Antibody substitutions against a Streptomyces DUF4279 protein

The target is a DUF4279 domain-containing protein from Streptomyces: MQWDHEEGTWAETGVQLVVRKADLDPSLLAEVIRTPPTSLSVPDADSRRAGQPQEGVWSLAVHKRYPGGVNEQFLELLTQIEPYSSEINHLAAQGYEVTISVTGFVGNGSSFTLTPDVVSRMAALNVPLTVSPSTSDR

The starting antibody Fv, numbered sequentially along each chain, is: VH: QVQLVQSGAEVKKPGSSVKVSCKASGYTFTSYNMHWVRQAPGQGLEWMGIIYPGSGYAYYNQRFKGRVTITADESTSTAYMELSSLRSEDTAVYYCARFDYKTWALVYWGQGTLVTVSS VL: DIVMTQTPLSLSVTPGQPASISCRSSQSRLAKLLSSFLHWYLQKPGQSPQLLIYKASNRASGVPDRFSGSGSGTDFTLKISRVEAEDVGVYYCMQSLMFPLTFGQGTKLEIK

All structures here are computer models, and every binding effect is predicted from them rather than measured.

Problem: What does heavy-chain Y101R do in CDR-H3?

Solution: Predicted binding is sharply reduced, and the starting design remains the parent. The tyrosine rests against target R34. The variant cannot be placed reliably, so repulsion between the arginines is only a plausible explanation.

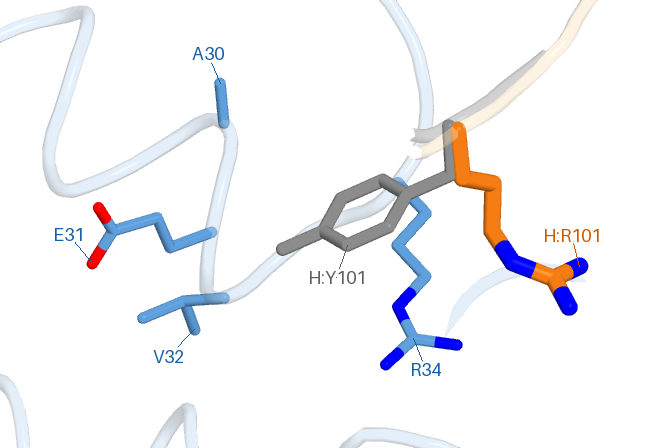
Heavy-chain Y101R is overlaid on the parent's pose near target A30, E31, V32 and R34, with the old side chain gray, the new one orange and target residues blue. The close-ups each come from a single predicted structure, whose polar contacts are dashed; some don't hold up in repeat predictions, and the text doesn't count them.

Problem: How does heavy-chain S55H fare in CDR-H2?

Solution: It underperforms badly in silico and is dropped. The serine hydrogen-bonds to target E76 and lies against T79 on the same helix. Histidine may be too bulky here, although the variant's pose is too uncertain to tell.

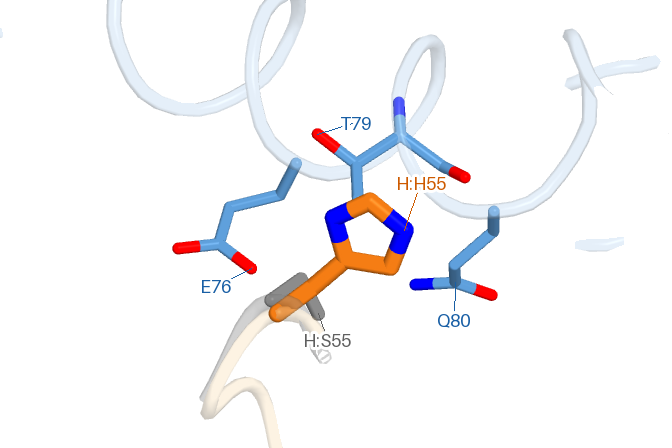
Heavy-chain S55H is overlaid on the parent's pose beside target E76, T79 and Q80.

Problem: What follows from light-chain L33Y in CDR-L1?

Solution: Predicted binding is improved, and this variant becomes the parent. Leucine touches target P26 and V42, whereas tyrosine lies against target D25 and P26 and hydrogen-bonds to the backbone of target L24. A ring beside proline and a hydroxyl that reaches the backbone probably outweigh the hydrogen bond lost between light-chain S36 and target S27.

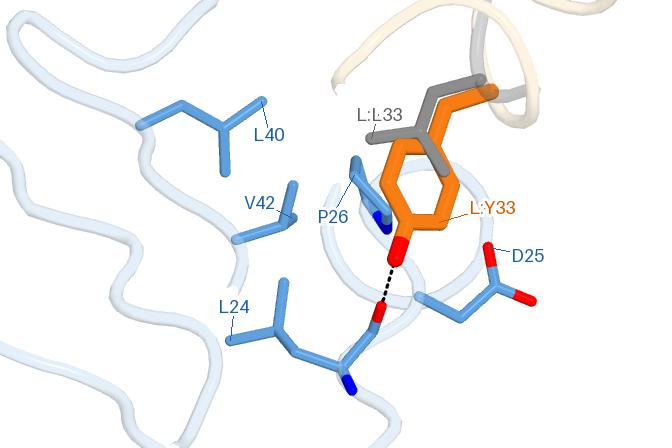
Light-chain L33Y is shown with target L24, D25, P26, L40 and V42.

Problem: What is the effect of light-chain L97W in CDR-L3?

Solution: It is computed to be strongly unfavorable, so leucine stays. That leucine makes nonpolar contact with target P26 and L40. Tryptophan yields no dependable placement, perhaps because its large ring does not fit this space.

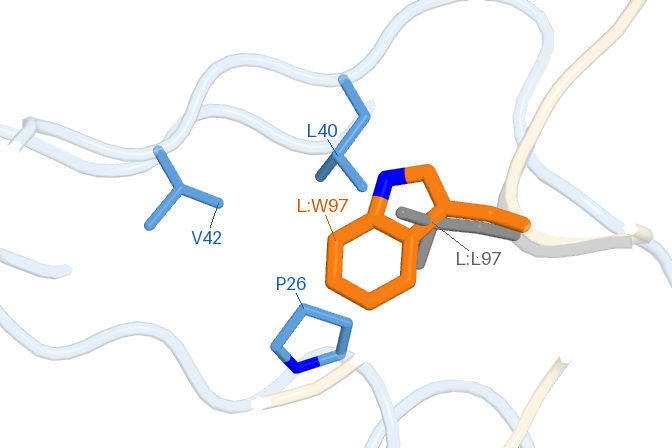
Light-chain L97W appears beside target P26, L40 and V42.

Problem: How does heavy-chain S55R + light-chain F37K compare with the parent?

Solution: The pair is expected to hurt greatly and is discarded. Arginine still touches target T79 but lacks serine's hydrogen bond to target E76. In CDR-L1, phenylalanine covers the target helix at P26, S27 and A30, while lysine only grazes A30. Heavy-chain Y57 and light-chain Y33 also lose hydrogen bonds to the target backbone. Either substitution could be responsible.

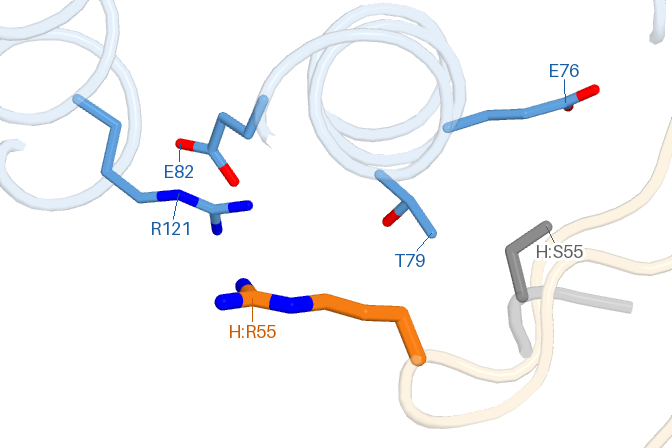
Heavy-chain S55R is drawn with target E76, T79, E82 and R121.

Problem: What about smaller residues at those positions, heavy-chain S55A + light-chain F37S?

Solution: Predicted binding is reduced, and the parent stands. Alanine keeps the contact with target T79 but has no hydroxyl to offer target E76. Light-chain S37 makes no lasting contact with the target. Lost aromatic packing could explain both this step and the previous one, but neither isolates it.

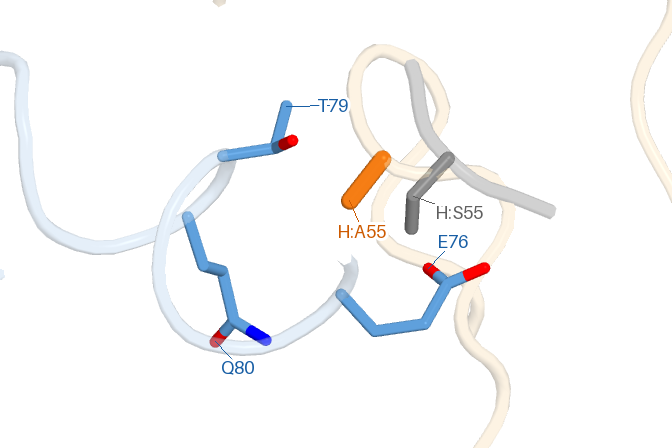
Heavy-chain S55A is shown near target E76, T79 and Q80.

Problem: What happens with heavy-chain I50H in CDR-H2?

Solution: Predicted binding is essentially unchanged, so the substitution is not kept. Isoleucine has no persistent target contact and histidine only brushes target T35, suggesting a peripheral position. The hydrogen bond from heavy-chain S55 to target E76 disappears without evident cost.

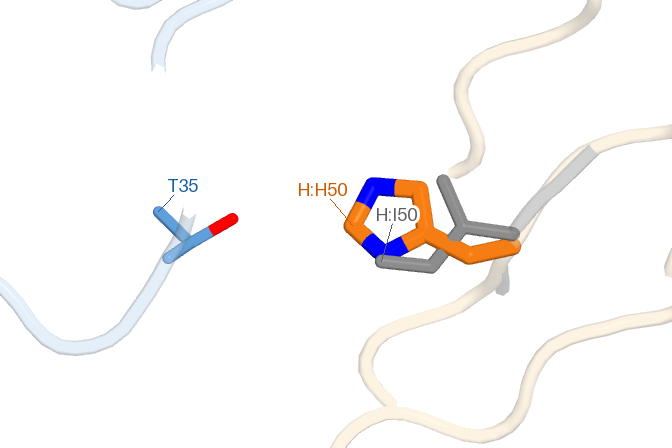
Heavy-chain I50H appears next to target T35.

Problem: What does heavy-chain N33Y + light-chain S96I do?

Solution: This pair outperforms the parent in silico and replaces it. In CDR-H1, asparagine hardly reaches target R34 and T35, but the longer tyrosine rests on T35 and hydrogen-bonds to target T35 and Q80. In CDR-L3, isoleucine turns a glancing contact with target P36 into close packing, while heavy-chain F99 and W104 lose touch with that proline. Heavy-chain S55 shifts its hydrogen bond from target E76 to Q80. Both new side chains seem to fill gaps, and this step cannot divide the credit.

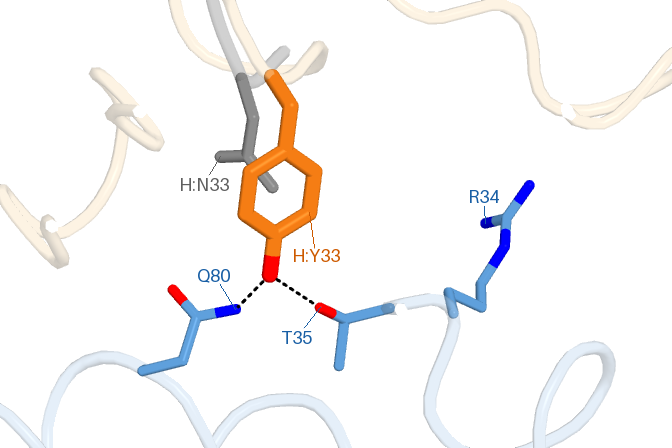
Heavy-chain N33Y is drawn with target R34, T35 and Q80.

Problem: How does light-chain I96S + F99L fare in CDR-L3?

Solution: It is computed to be favorable and becomes the parent. The restored serine again only skims target P36. Leucine preserves phenylalanine's contacts with target P36 and T38, along with the backbone-to-backbone hydrogen bond to target P37. Heavy-chain Y33 loses its hydrogen bond to target T35 but settles against target Q80, and heavy-chain S55 trades Q80 for the backbone of target E76. The local contacts do not explain the gain, though smaller side chains may let the interface settle differently.

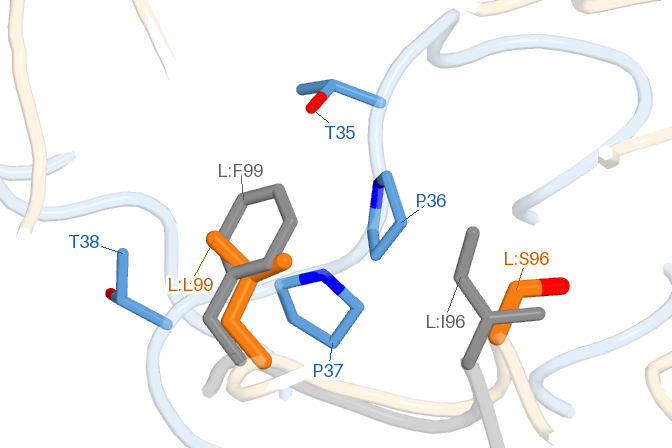
Light-chain I96S + F99L is shown along target T35, P36, P37 and T38.

Problem: What comes of heavy-chain W104Y in CDR-H3?

Solution: It performs about as well as the parent in silico, and tryptophan is retained. Tryptophan spans target A30 and the loop from I33 to P36. Tyrosine covers less but hydrogen-bonds to the target backbone at I33 and T35, so polar contacts may offset the lost packing.

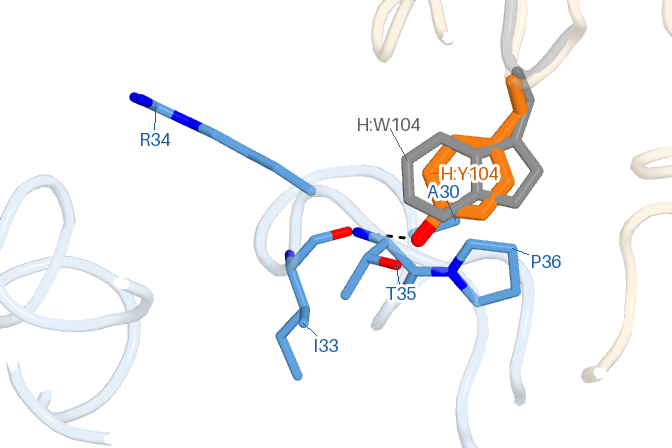
Heavy-chain W104Y appears with target A30 and I33 through P36.

Problem: How does light-chain L30H in CDR-L1 affect the design?

Solution: The computed effect is about neutral, and leucine stays. Both side chains lie against target L40 and V42, which suggests that this patch accepts a more polar residue if it remains covered.

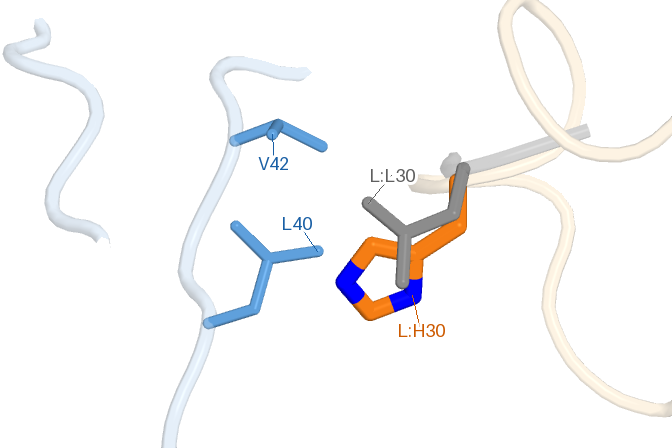
Light-chain L30H is drawn beside target L40 and V42.

Problem: What results from heavy-chain W104F + light-chain R29S?

Solution: The pair is expected to make little difference and is not carried forward. Phenylalanine keeps tryptophan's contacts except target I33. In CDR-L1, arginine lies against target V42 and D44, whereas serine only grazes V42. A smaller ring appears sufficient and the arginine dispensable, although opposing effects could cancel.

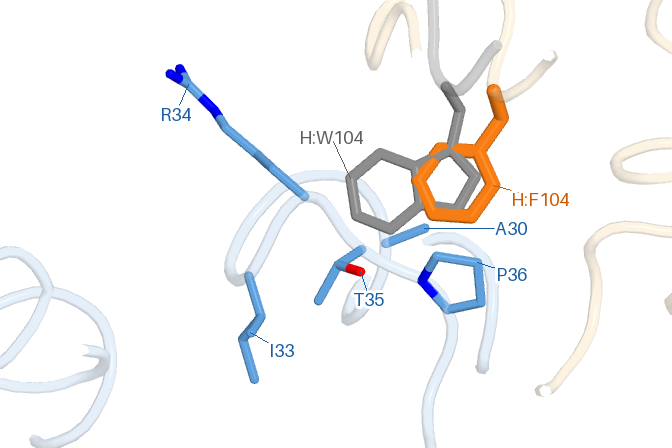
Heavy-chain W104F is shown against target A30 and I33 through P36.

Problem: What does light-chain L99Q do in CDR-L3?

Solution: Predicted binding stays about level, so leucine remains. Glutamine keeps the contacts with target P36, P37 and T38 and adds a hydrogen bond to the P36 backbone. Light-chain R29 also gains a salt bridge to target D44. The cost of stripping water from these polar groups may cancel the benefit of pairing them.

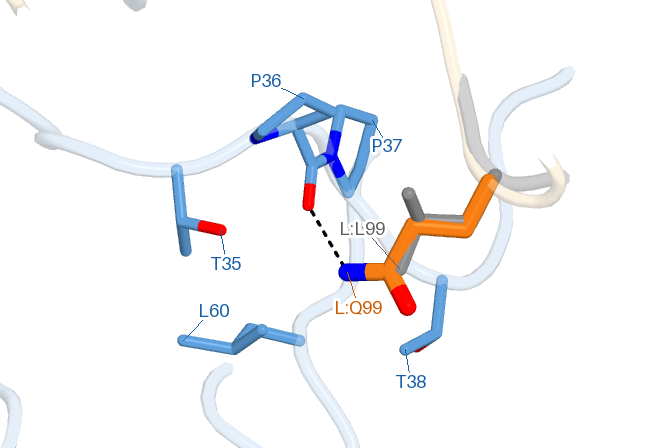
Light-chain L99Q appears with target T35 through T38 and L60.

Problem: How does heavy-chain Y101P + light-chain R29S compare with the parent?

Solution: It roughly matches the parent in silico and is not adopted. Proline touches target R34 as tyrosine does, so an aromatic ring seems unnecessary there. Serine has only faint contact with target V42 and D44, again suggesting that light-chain R29 contributes little.

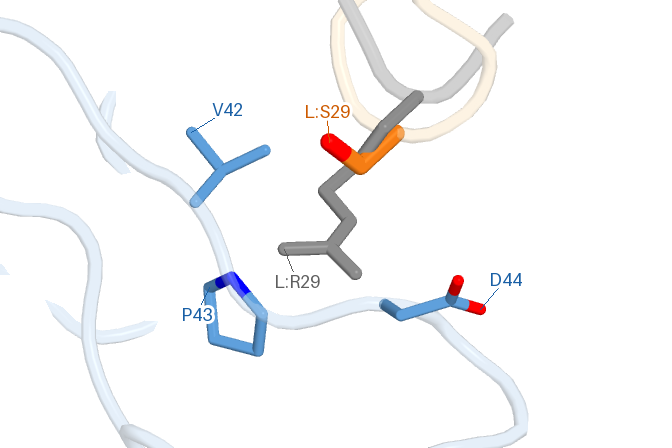
Light-chain R29S is drawn near target V42, P43 and D44.

The best design overall comes from the ninth step and carries heavy-chain N33Y with light-chain L33Y + F99L. Its predicted binding is greatly improved over the start, and its interface is modelled with confidence.

Its sequence is: VH: QVQLVQSGAEVKKPGSSVKVSCKASGYTFTSYYMHWVRQAPGQGLEWMGIIYPGSGYAYYNQRFKGRVTITADESTSTAYMELSSLRSEDTAVYYCARFDYKTWALVYWGQGTLVTVSS VL: DIVMTQTPLSLSVTPGQPASISCRSSQSRLAKYLSSFLHWYLQKPGQSPQLLIYKASNRASGVPDRFSGSGSGTDFTLKISRVEAEDVGVYYCMQSLMLPLTFGQGTKLEIK

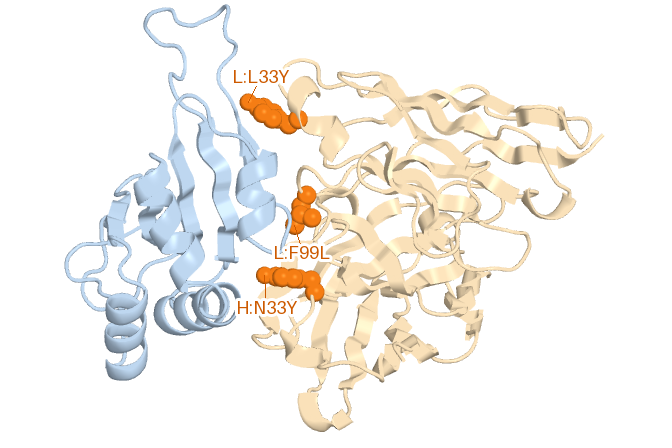
The whole final complex shows the target in pale blue and the binder in pale orange, with side chains that differ from the start as orange spheres.

The predictions favor a binder that covers the target's P26 to A30 helix and the following loop and strand with aromatic and aliphatic side chains. Light-chain Y33, F37 and L97 surround target P26, while heavy-chain W104 and light-chain M98 and L99 line the stretch around target P36 and P37. Tyrosine, which combines packing with hydrogen bonding, is favored at light-chain 33 and probably at heavy-chain 33, where it is never tested alone. Beside the target's E76 to Q80 helix, small, polar serine fares best of the residues tried at heavy-chain 55.

The models leave room for other aromatic residues at heavy-chain 104, glutamine at light-chain 99, histidine at light-chain 30 and apparently serine at light-chain 29. They argue against arginine at heavy-chain 101, histidine at heavy-chain 55 and tryptophan at light-chain 97, and, on the evidence of paired substitutions only, against giving up the ring of light-chain F37.